# A minibinder for FapR: helix packing and strand pairing

The site addressed here on FapR, a transcription factor from Bacillota, poses two chemical problems at once. The exposed edge of a β-strand offers backbone groups that need hydrogen-bond partners in the right register. Beside it lies a largely nonpolar patch, bordered by charged side chains, that a binder has to cover by shape.

Target sequence: MRKSKRERQRLLQETIQENPFITDEELAEKFSVSVQTIRLDRLELSIPELRERIKHVAQQSLADKVRSLPIEEVIGEIIDIEPDHSAISIFDVKSEHVFKRNRIARGHHLFAQANSLAVAVINDELALTAKANIRFTRQVKENERVVAKAKVVGEKENGRTIVEVNSYVGQELVFSGTFEMYRSNREKKDGDSNENSN

Starting binder, 76 residues: MSEDLEELKEFAQLIVEEYGENYSVEVSLEDGIPRVRLTARGDPEDAAIALSLFELLIRPAQYYFADFQISLEIVR

Here is the predicted structure of the unmutated complex.
């Protein structure tokens, strides 16, 4: 029993909305058409391929975990976050990020990626950088991908949270930083009572 | 101290002086690594200005050196 193209496309759109992770192969089986037919349907409907749909859902889930700044203010893309523990972001260096004369990334982009990630990993509505110790260890070139890895490594007696951020191109360290994050005059909250496990 | 380090020091001090008495910068060579140290007096709420100045200092440091340290501390 063959459905019209219009009816198939309507049902396909509904199916993808209910299950953003469904593959073209699963859709082809469901509607008894070729995978190529499904791909053409998605193109006509402006429905992204599976990888992009997964990315969008994952990004929204990660954004919901970030309390300390709007997700749009993060430099790069957060690909993993565990609040008050760790986070990872990626930043693809493009032509607008480099000095024209030598195609080296302007260092403030690397700092902004790292600092915004250090803010993002703090599970508090307000986090401010009070101290930063940074080392640039290798110049980054156009078309390189910078992976920043943030780790909460402790808390000082004055209440400042210490975040280490190490950034890599491949396996090569290009940037390292230690950030002391002030959690400003936020009123007492339930988390002040030793909620962390060892 | 190398000529590049002295030029960085002069440039960094000129930049910081434009921001006023609450900001100071020190440029030194520590264990063979250039270091730019920015100190800002103020409240944590003024961190945005201090961070903007810090980012501005990265540019001349990067112009002269591929491997360097730079630090910011906000003090009251």
């Amino acid at each position: 029993m063959r459905k019209s193209k219009r009816e198939r496309q309507r049902l396909l759109q509904e199916t993808i909305q209910e299950n953003p992770f469904i593959t073209d192969e699963e859709l082809a089986e469901k509607f008894s058409v070729s995978v190529q037919t499904i791909r053409l349907d998605r193109l006509e409907l402006s429905i992204p391929e599976l990888r992009e749909r997964i990315k969008h859902v994952a990004q929204q889930s990660l954004a919901d975990k970030v309390r300390s700044l709007p997700i749009e203010e993060v430099i790069g893309e957060i690909i993993d976050i565990e609040p008050d523990h760790s986070a990872i972001s990626i930043f693809d260096v493009k032509s607008e990020h480099v000095f024209k004369r030598n195609r080296i990334a302007r260092g403030h982009h690397l700092f902004a990626q790292a600092n915004s990630l250090a803010v993002a990993v703090i599970n508090d509505e307000l986090a401010l950088t009070a101290k930063a110790n940074i080392r640039f260890t290798r110049q980054v070139k156009e078309n390189e991908r910078v992976v920043a890895k943030a780790k909460v490594v402790g808390e000082k007696e004055n209440g400042r949270t210490i975040v280490e951020v190490n950034s890599y191109v491949g396996q090569e360290l290009v940037f390292s930083g230690t950030f002391e994050m002030y959690r400003s005059n936020r009123e007492k909250k339930d988390g002040d009572s030793n909620e962390n496990s060892n | 101290m190398s000529e590049d380090l002295e030029e960085l020091k002069e440039f960094a001090q000129l930049i910081v002086e434009e921001y006023g008495e609450n900001y100071s910068v020190e440029v030194s060579l520590e264990d063979g690594i250039p270091r730019v140290r920015l100190t800002a007096r103020g409240d944590p709420e003024d961190a945005a200005i201090a961070l903007s100045l810090f980012e501005l200092l990265i540019r001349p440091a990067q112009y002269y050196f591929a491997d360097f340290q730079i630090s910011l501390e906000i003090v009251r």

In the starting design, the binder's strand 3 pairs with the target strand running from A130 to F136, while the binder's helix 2 lies against target G107, F111 and I134. Every structure and effect described here is a prediction, and none rests on a binding measurement. Each mutant is compared with the reference, meaning the best design up to that point, and changes are always made in the binder.

## Strand 3 and the core of helix 2

With L to D at position 72, the modelled interaction gets much weaker. In the reference, binder L72 makes a backbone hydrogen bond with target A132, but the mutant cannot be placed on the target with any confidence. Aspartate is a poor strand former, and its charge is costly to shield from water, so it may disrupt the strand that does the pairing.

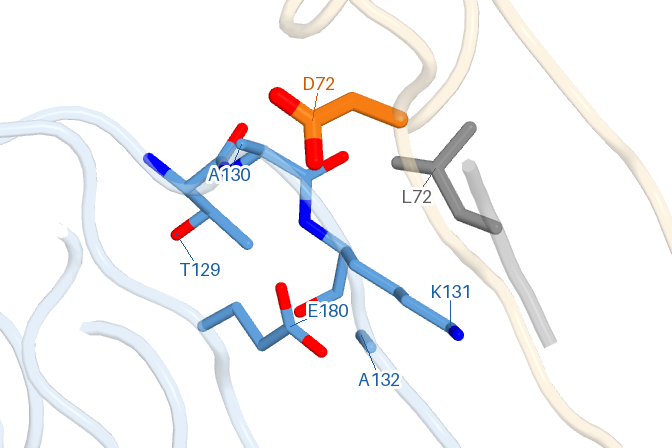
L to D at position 72, overlaid on the earlier pose near target T129 to A132 and E180, with the old side chain gray, the new one orange and target residues blue. Each close-up shows one of several predicted models, with close polar atoms joined by dashes; the discussion ignores those that don't recur across predictions.

Changing I to R at position 58 also weakens the modelled interaction greatly. Binder I58, on helix 2, rests against target G107, F111 and F136, and with arginine there no reliable binding arrangement emerges. A glycine and two aromatic rings probably offer little to compensate for burying a long, charged side chain.

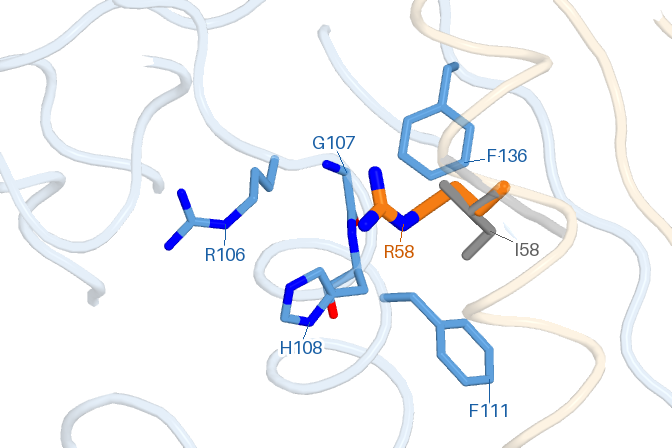
I to R at position 58, overlaid on the earlier pose among target R106, G107, H108, F111 and F136.

I to N at position 74 leaves the modelled interaction about level. The backbone bond to target A130 survives, and asparagine trades isoleucine's packing on that residue for a hydrogen bond to the backbone of target T129. Binder helix 1 picks up contacts, including a salt bridge from its E10 to target R51, while binder L51 and I70 lose touch with target T129 and F136, respectively. Gains and losses seem to cancel, and the starting design remains the reference.

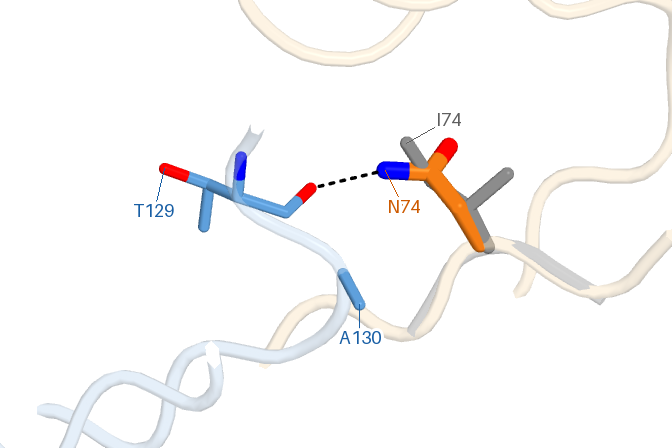
I to N at position 74 beside target T129 and A130, with the old binder overlaid on the new pose.

## Helix 1

For Y to A at position 19, the modelled interaction gets stronger. The tyrosine has no consistent contact with the target, and the alanine only grazes target L62. The differences lie elsewhere: binder S52 gains a hydrogen bond to target S61 and packs against target K65, and binder R59 bonds to the backbone of target E18, although binder Q62 leaves target F99. Removing a bulky ring may let the target's helices settle closer. This mutant becomes the reference, and the following ones carry A19.

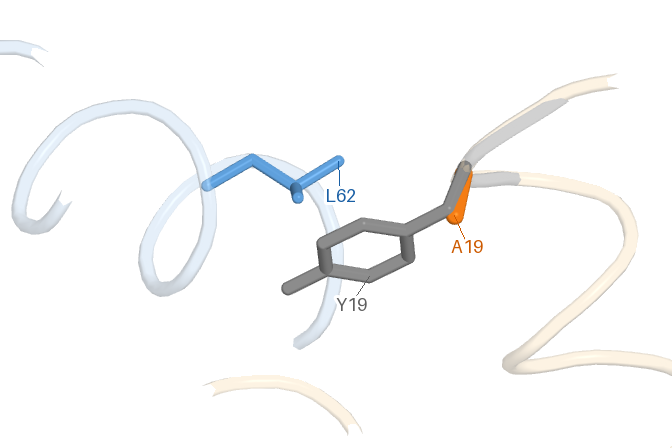
Y to A at position 19 near target L62, with the old binder overlaid on the new pose.

## Along helix 2 and into the loop

The modelled interaction weakens with E to D at position 45. Glutamate just brushes target L128, and the shorter aspartate makes no lasting contact. Further off, binder E18, S52 and L56 lose contacts with target A58, S61 and V57, respectively. Since the charge is the same, the cause may be aspartate's shorter reach or its different backbone preferences.

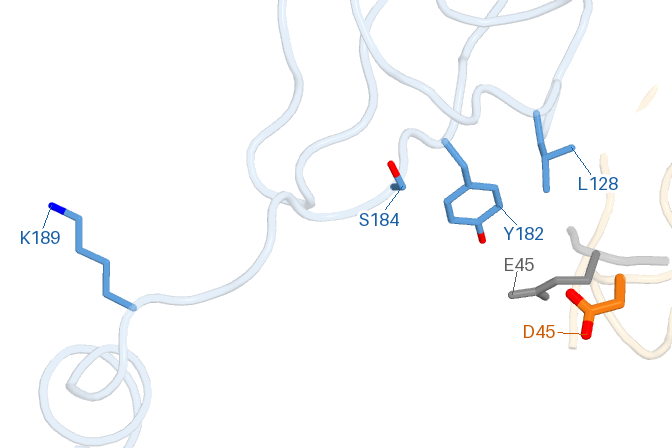
E to D at position 45, with target L128, Y182, S184 and K189.

Y to P at position 63 makes the modelled interaction far weaker. The tyrosine lies against target N19, whereas proline finds no stable partner and the binder shifts. Binder Q62 regains target F99, but helix 1 loses its hold: binder F11 leaves target L50 and I54, and binder E18 leaves target A58. Proline lacks the amide hydrogen needed this late in a helix and probably distorts the end of helix 2.

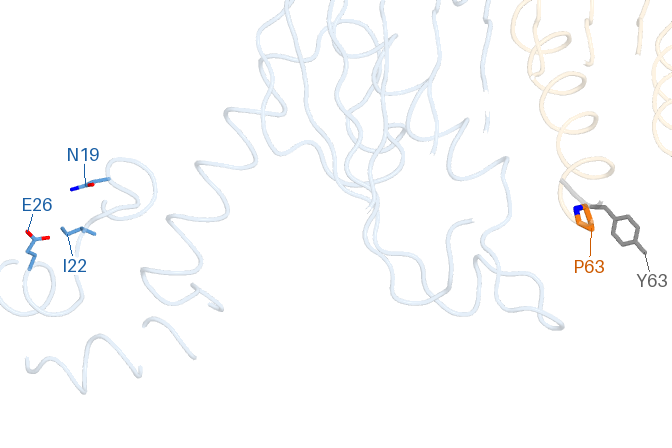
Y to P at position 63, with target N19, I22 and E26.

P to W at position 44 gives a weaker modelled interaction. Proline, at the start of helix 2, sits against target Y182. Tryptophan keeps that contact and adds target L128 and A130, but the binder moves and the same helix 1 contacts disappear. The large ring seems to win local packing at the expense of the overall fit.

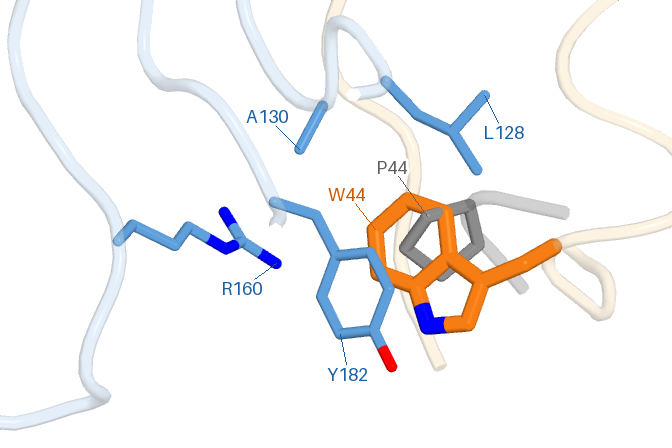
P to W at position 44, with target L128, A130, R160 and Y182.

With P to K at position 44, the modelled interaction again gets weaker. Lysine packs on target L128 and Y182 and forms a salt bridge with target E187. Once more the binder is displaced, and its F11 and E18 lose those helix 1 contacts. The new ion pair apparently cannot make up for this.

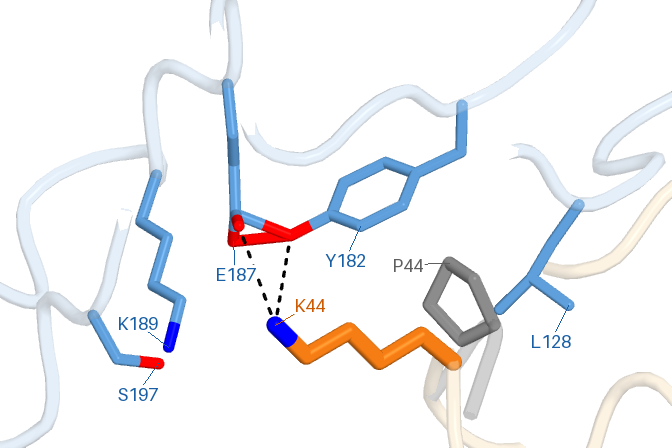
P to K at position 44, with target L128, Y182, E187 and K189.

Changing S to P at position 52 weakens the modelled interaction. Serine's hydrogen bond to target S61 and its packing on target K65 both vanish, and the binder repositions, again giving up contacts with target L50, I54 and A58. Proline has no hydroxyl to offer and is likely to kink the middle of helix 2.

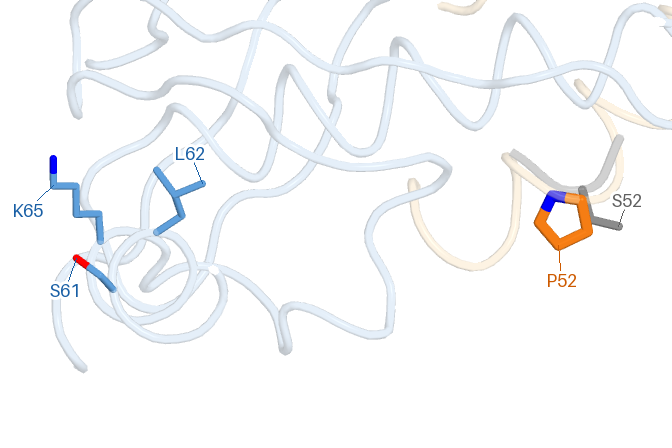
S to P at position 52, with target S61, L62 and K65.

Y to T at position 63 makes little difference to the modelled interaction, and the reference is kept. Threonine gives up the packing on target N19 and only skims target E26. Binder Q62 recovers target F99, while binder R59 loses its bond to target E18. The ring thus looks dispensable, which suggests that proline's problem here is its backbone.

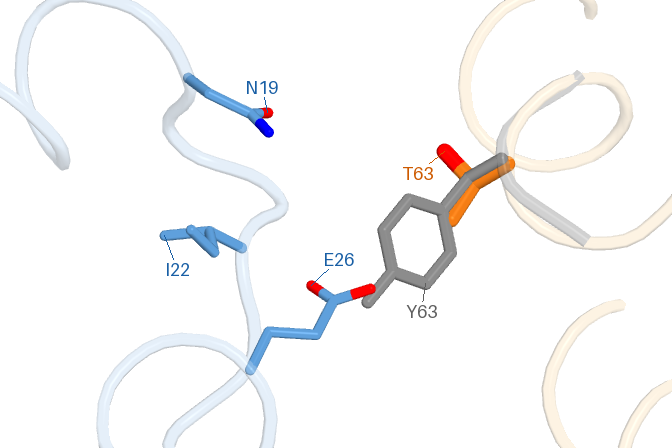
Y to T at position 63, with target N19, I22 and E26.

The modelled interaction gets much weaker with P to A at position 44. Alanine does not hold the contact with target Y182. Binder F11 also loses target L50, and binder S52 loses target S61 and K65. All three replacements trail proline, perhaps because its compact ring both reaches Y182 without displacing the binder and steadies the first turn of the helix.

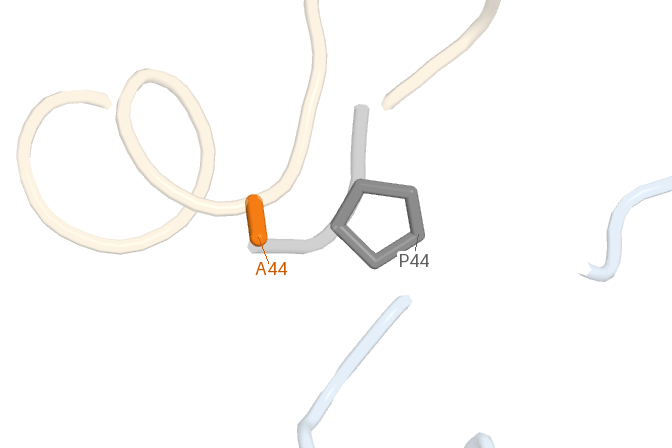
P to A at position 44, with the old binder overlaid on the new pose and no target residue near enough to draw.

A to K at position 66 leaves the modelled interaction essentially unchanged. This residue sits in the loop between helix 2 and strand 3, and both side chains touch target Q139. The flexible lysine can presumably point its charge toward water. The reference keeps its alanine.

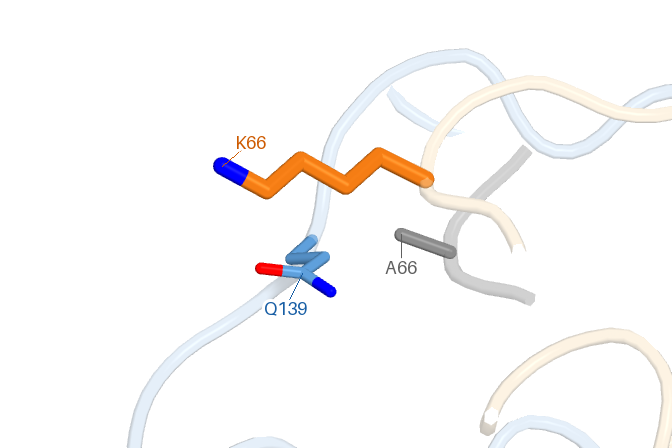
A to K at position 66, next to target Q139.

For A to F at position 66, the modelled interaction is far weaker. Phenylalanine also touches target Q139, but the binder shifts. Its Q62 and Y63 gain target F99 and R101, respectively, while helix 1 loses target L50, I54 and A58. Given that lysine is tolerated, the likely difficulty is the ring's rigid bulk and not side-chain length.

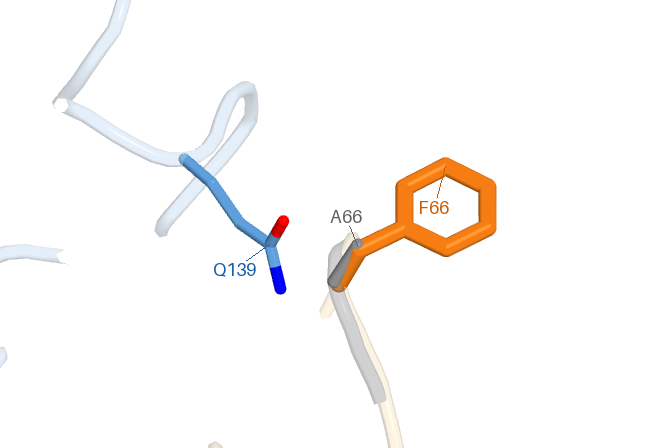
A to F at position 66, next to target Q139.

## The paired strand and the neighboring helix

I to K at position 74 weakens the modelled interaction. Lysine keeps the backbone bond to target A130 and also packs on it, which isoleucine does not do in the current reference. Binder A47 gains target L128, and binder E55 loses target H108. These small differences do not clearly explain the result. Asparagine was tolerated on the earlier background, so polarity alone is an unlikely cause.

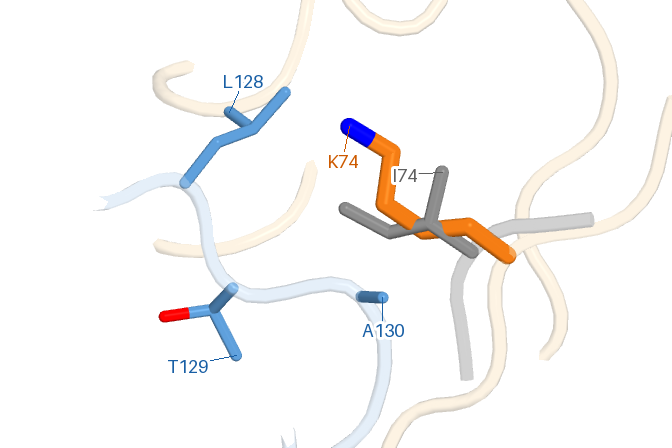
I to K at position 74, with target L128, T129 and A130.

With F to W at position 54, the modelled interaction weakens sharply. Phenylalanine, on helix 2, packs against target F111 and I134, and tryptophan keeps both while also reaching target A132. However, binder I70 comes off target F136, binder E18 off target A58, and binder S52 loses its bond to target S61. The larger ring probably overfills this space and pushes neighboring contacts apart.

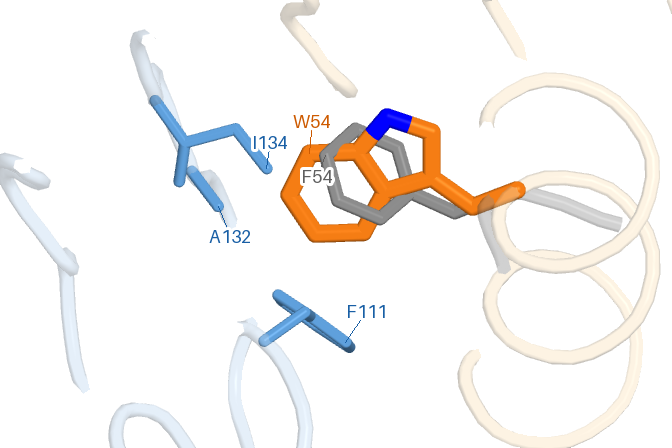
F to W at position 54, with target F111, A132 and I134.

Changing E to W at position 73 leads to a much weaker modelled interaction. Both side chains lie against target K131, but with tryptophan the binder moves and loses its helix 1 contacts with target L50, I54 and A58. An acid may suit the neighboring lysine better than a bulky ring does, although no salt bridge is seen in the reference.

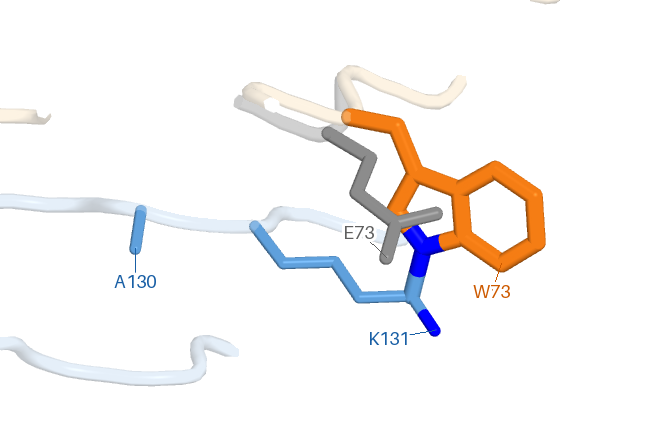
E to W at position 73, with target A130 and K131.

The modelled interaction gets weaker with L to F at position 56. Leucine on helix 2 nestles against target V57 and A58, while phenylalanine keeps no regular contact. Binder Q62 gains target F99, but binder F11 and E18 again lose their helix 1 contacts. The flat ring seems to fit this helical surface less well than a branched aliphatic chain.

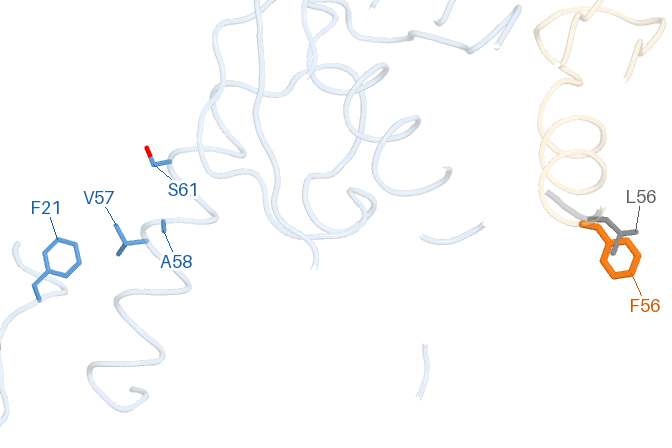
L to F at position 56, with target F21, V57, A58 and S61.

With I to L at position 70, the modelled interaction gets stronger. Both residues make the backbone bond to target I134 and pack on target I134 and F136. Binder Q62 regains target F99, while binder E55 loses target H108 and binder Y63 loses target N19. The F99 contact also appears in several mutants that fare worse, so the contacts do not explain the gain, though leucine's different branching may fit the space better. This mutant becomes the reference.

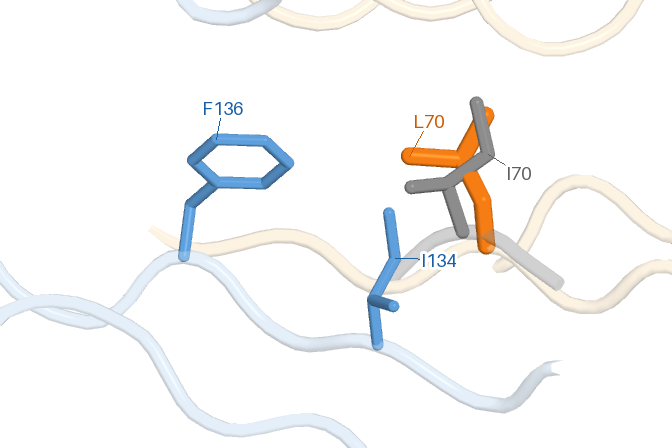
I to L at position 70, with target I134 and F136.

## The whole complex

The best design carries two changes, Y to A at position 19 and I to L at position 70. Its modelled interaction is much stronger than that of the starting design, and its interface is predicted with confidence.

Final binder: MSEDLEELKEFAQLIVEEAGENYSVEVSLEDGIPRVRLTARGDPEDAAIALSLFELLIRPAQYYFADFQLSLEIVR

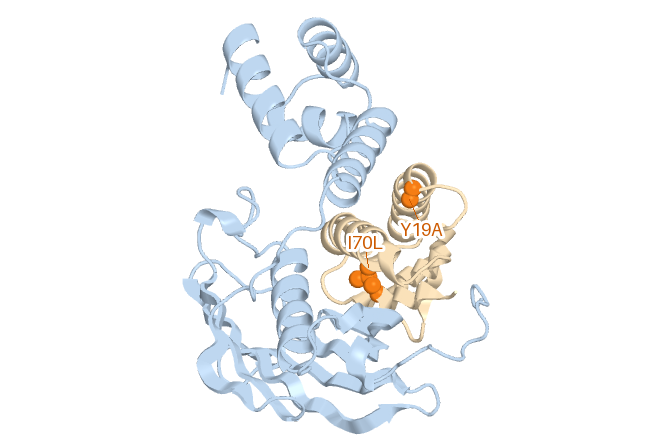
The final complex, with the target pale blue, the binder pale orange and the side chains that differ from the start as orange spheres.

## What FapR wants from a binder

The predictions favor a continuous strand pairing, with binder positions 68, 70, 72 and 74 bonded to the backbone of target F136, I134, A132 and A130. Leucine is preferred to isoleucine at 70 and to aspartate at 72. Beside the strand, binder L51, F54 and I58 cover target F111 with nonpolar side chains, and neither extra bulk at 54 nor arginine at 58 is tolerated. At the rim, binder Q62 bonds to the backbone of target A105 and G107, and binder D67 pairs with target R135, though neither was varied.

The models also favor keeping hold of the target's helical stretch from L50 to K65. On the binder, that means a small residue at 19, serine at 52, leucine at 56, and F11 and E18 in contact with the target. Proline at 44 and glutamate at 45 are preferred at the start of helix 2, while threonine at 63 and lysine at 66 are neutral.

Changes to avoid include proline within helix 2 at 52 or 63, lysine at 74, and larger aromatic rings at 44, 54, 56, 66 or 73. Added local contacts are a poor guide here, because they often come with losses elsewhere and a weaker predicted interaction.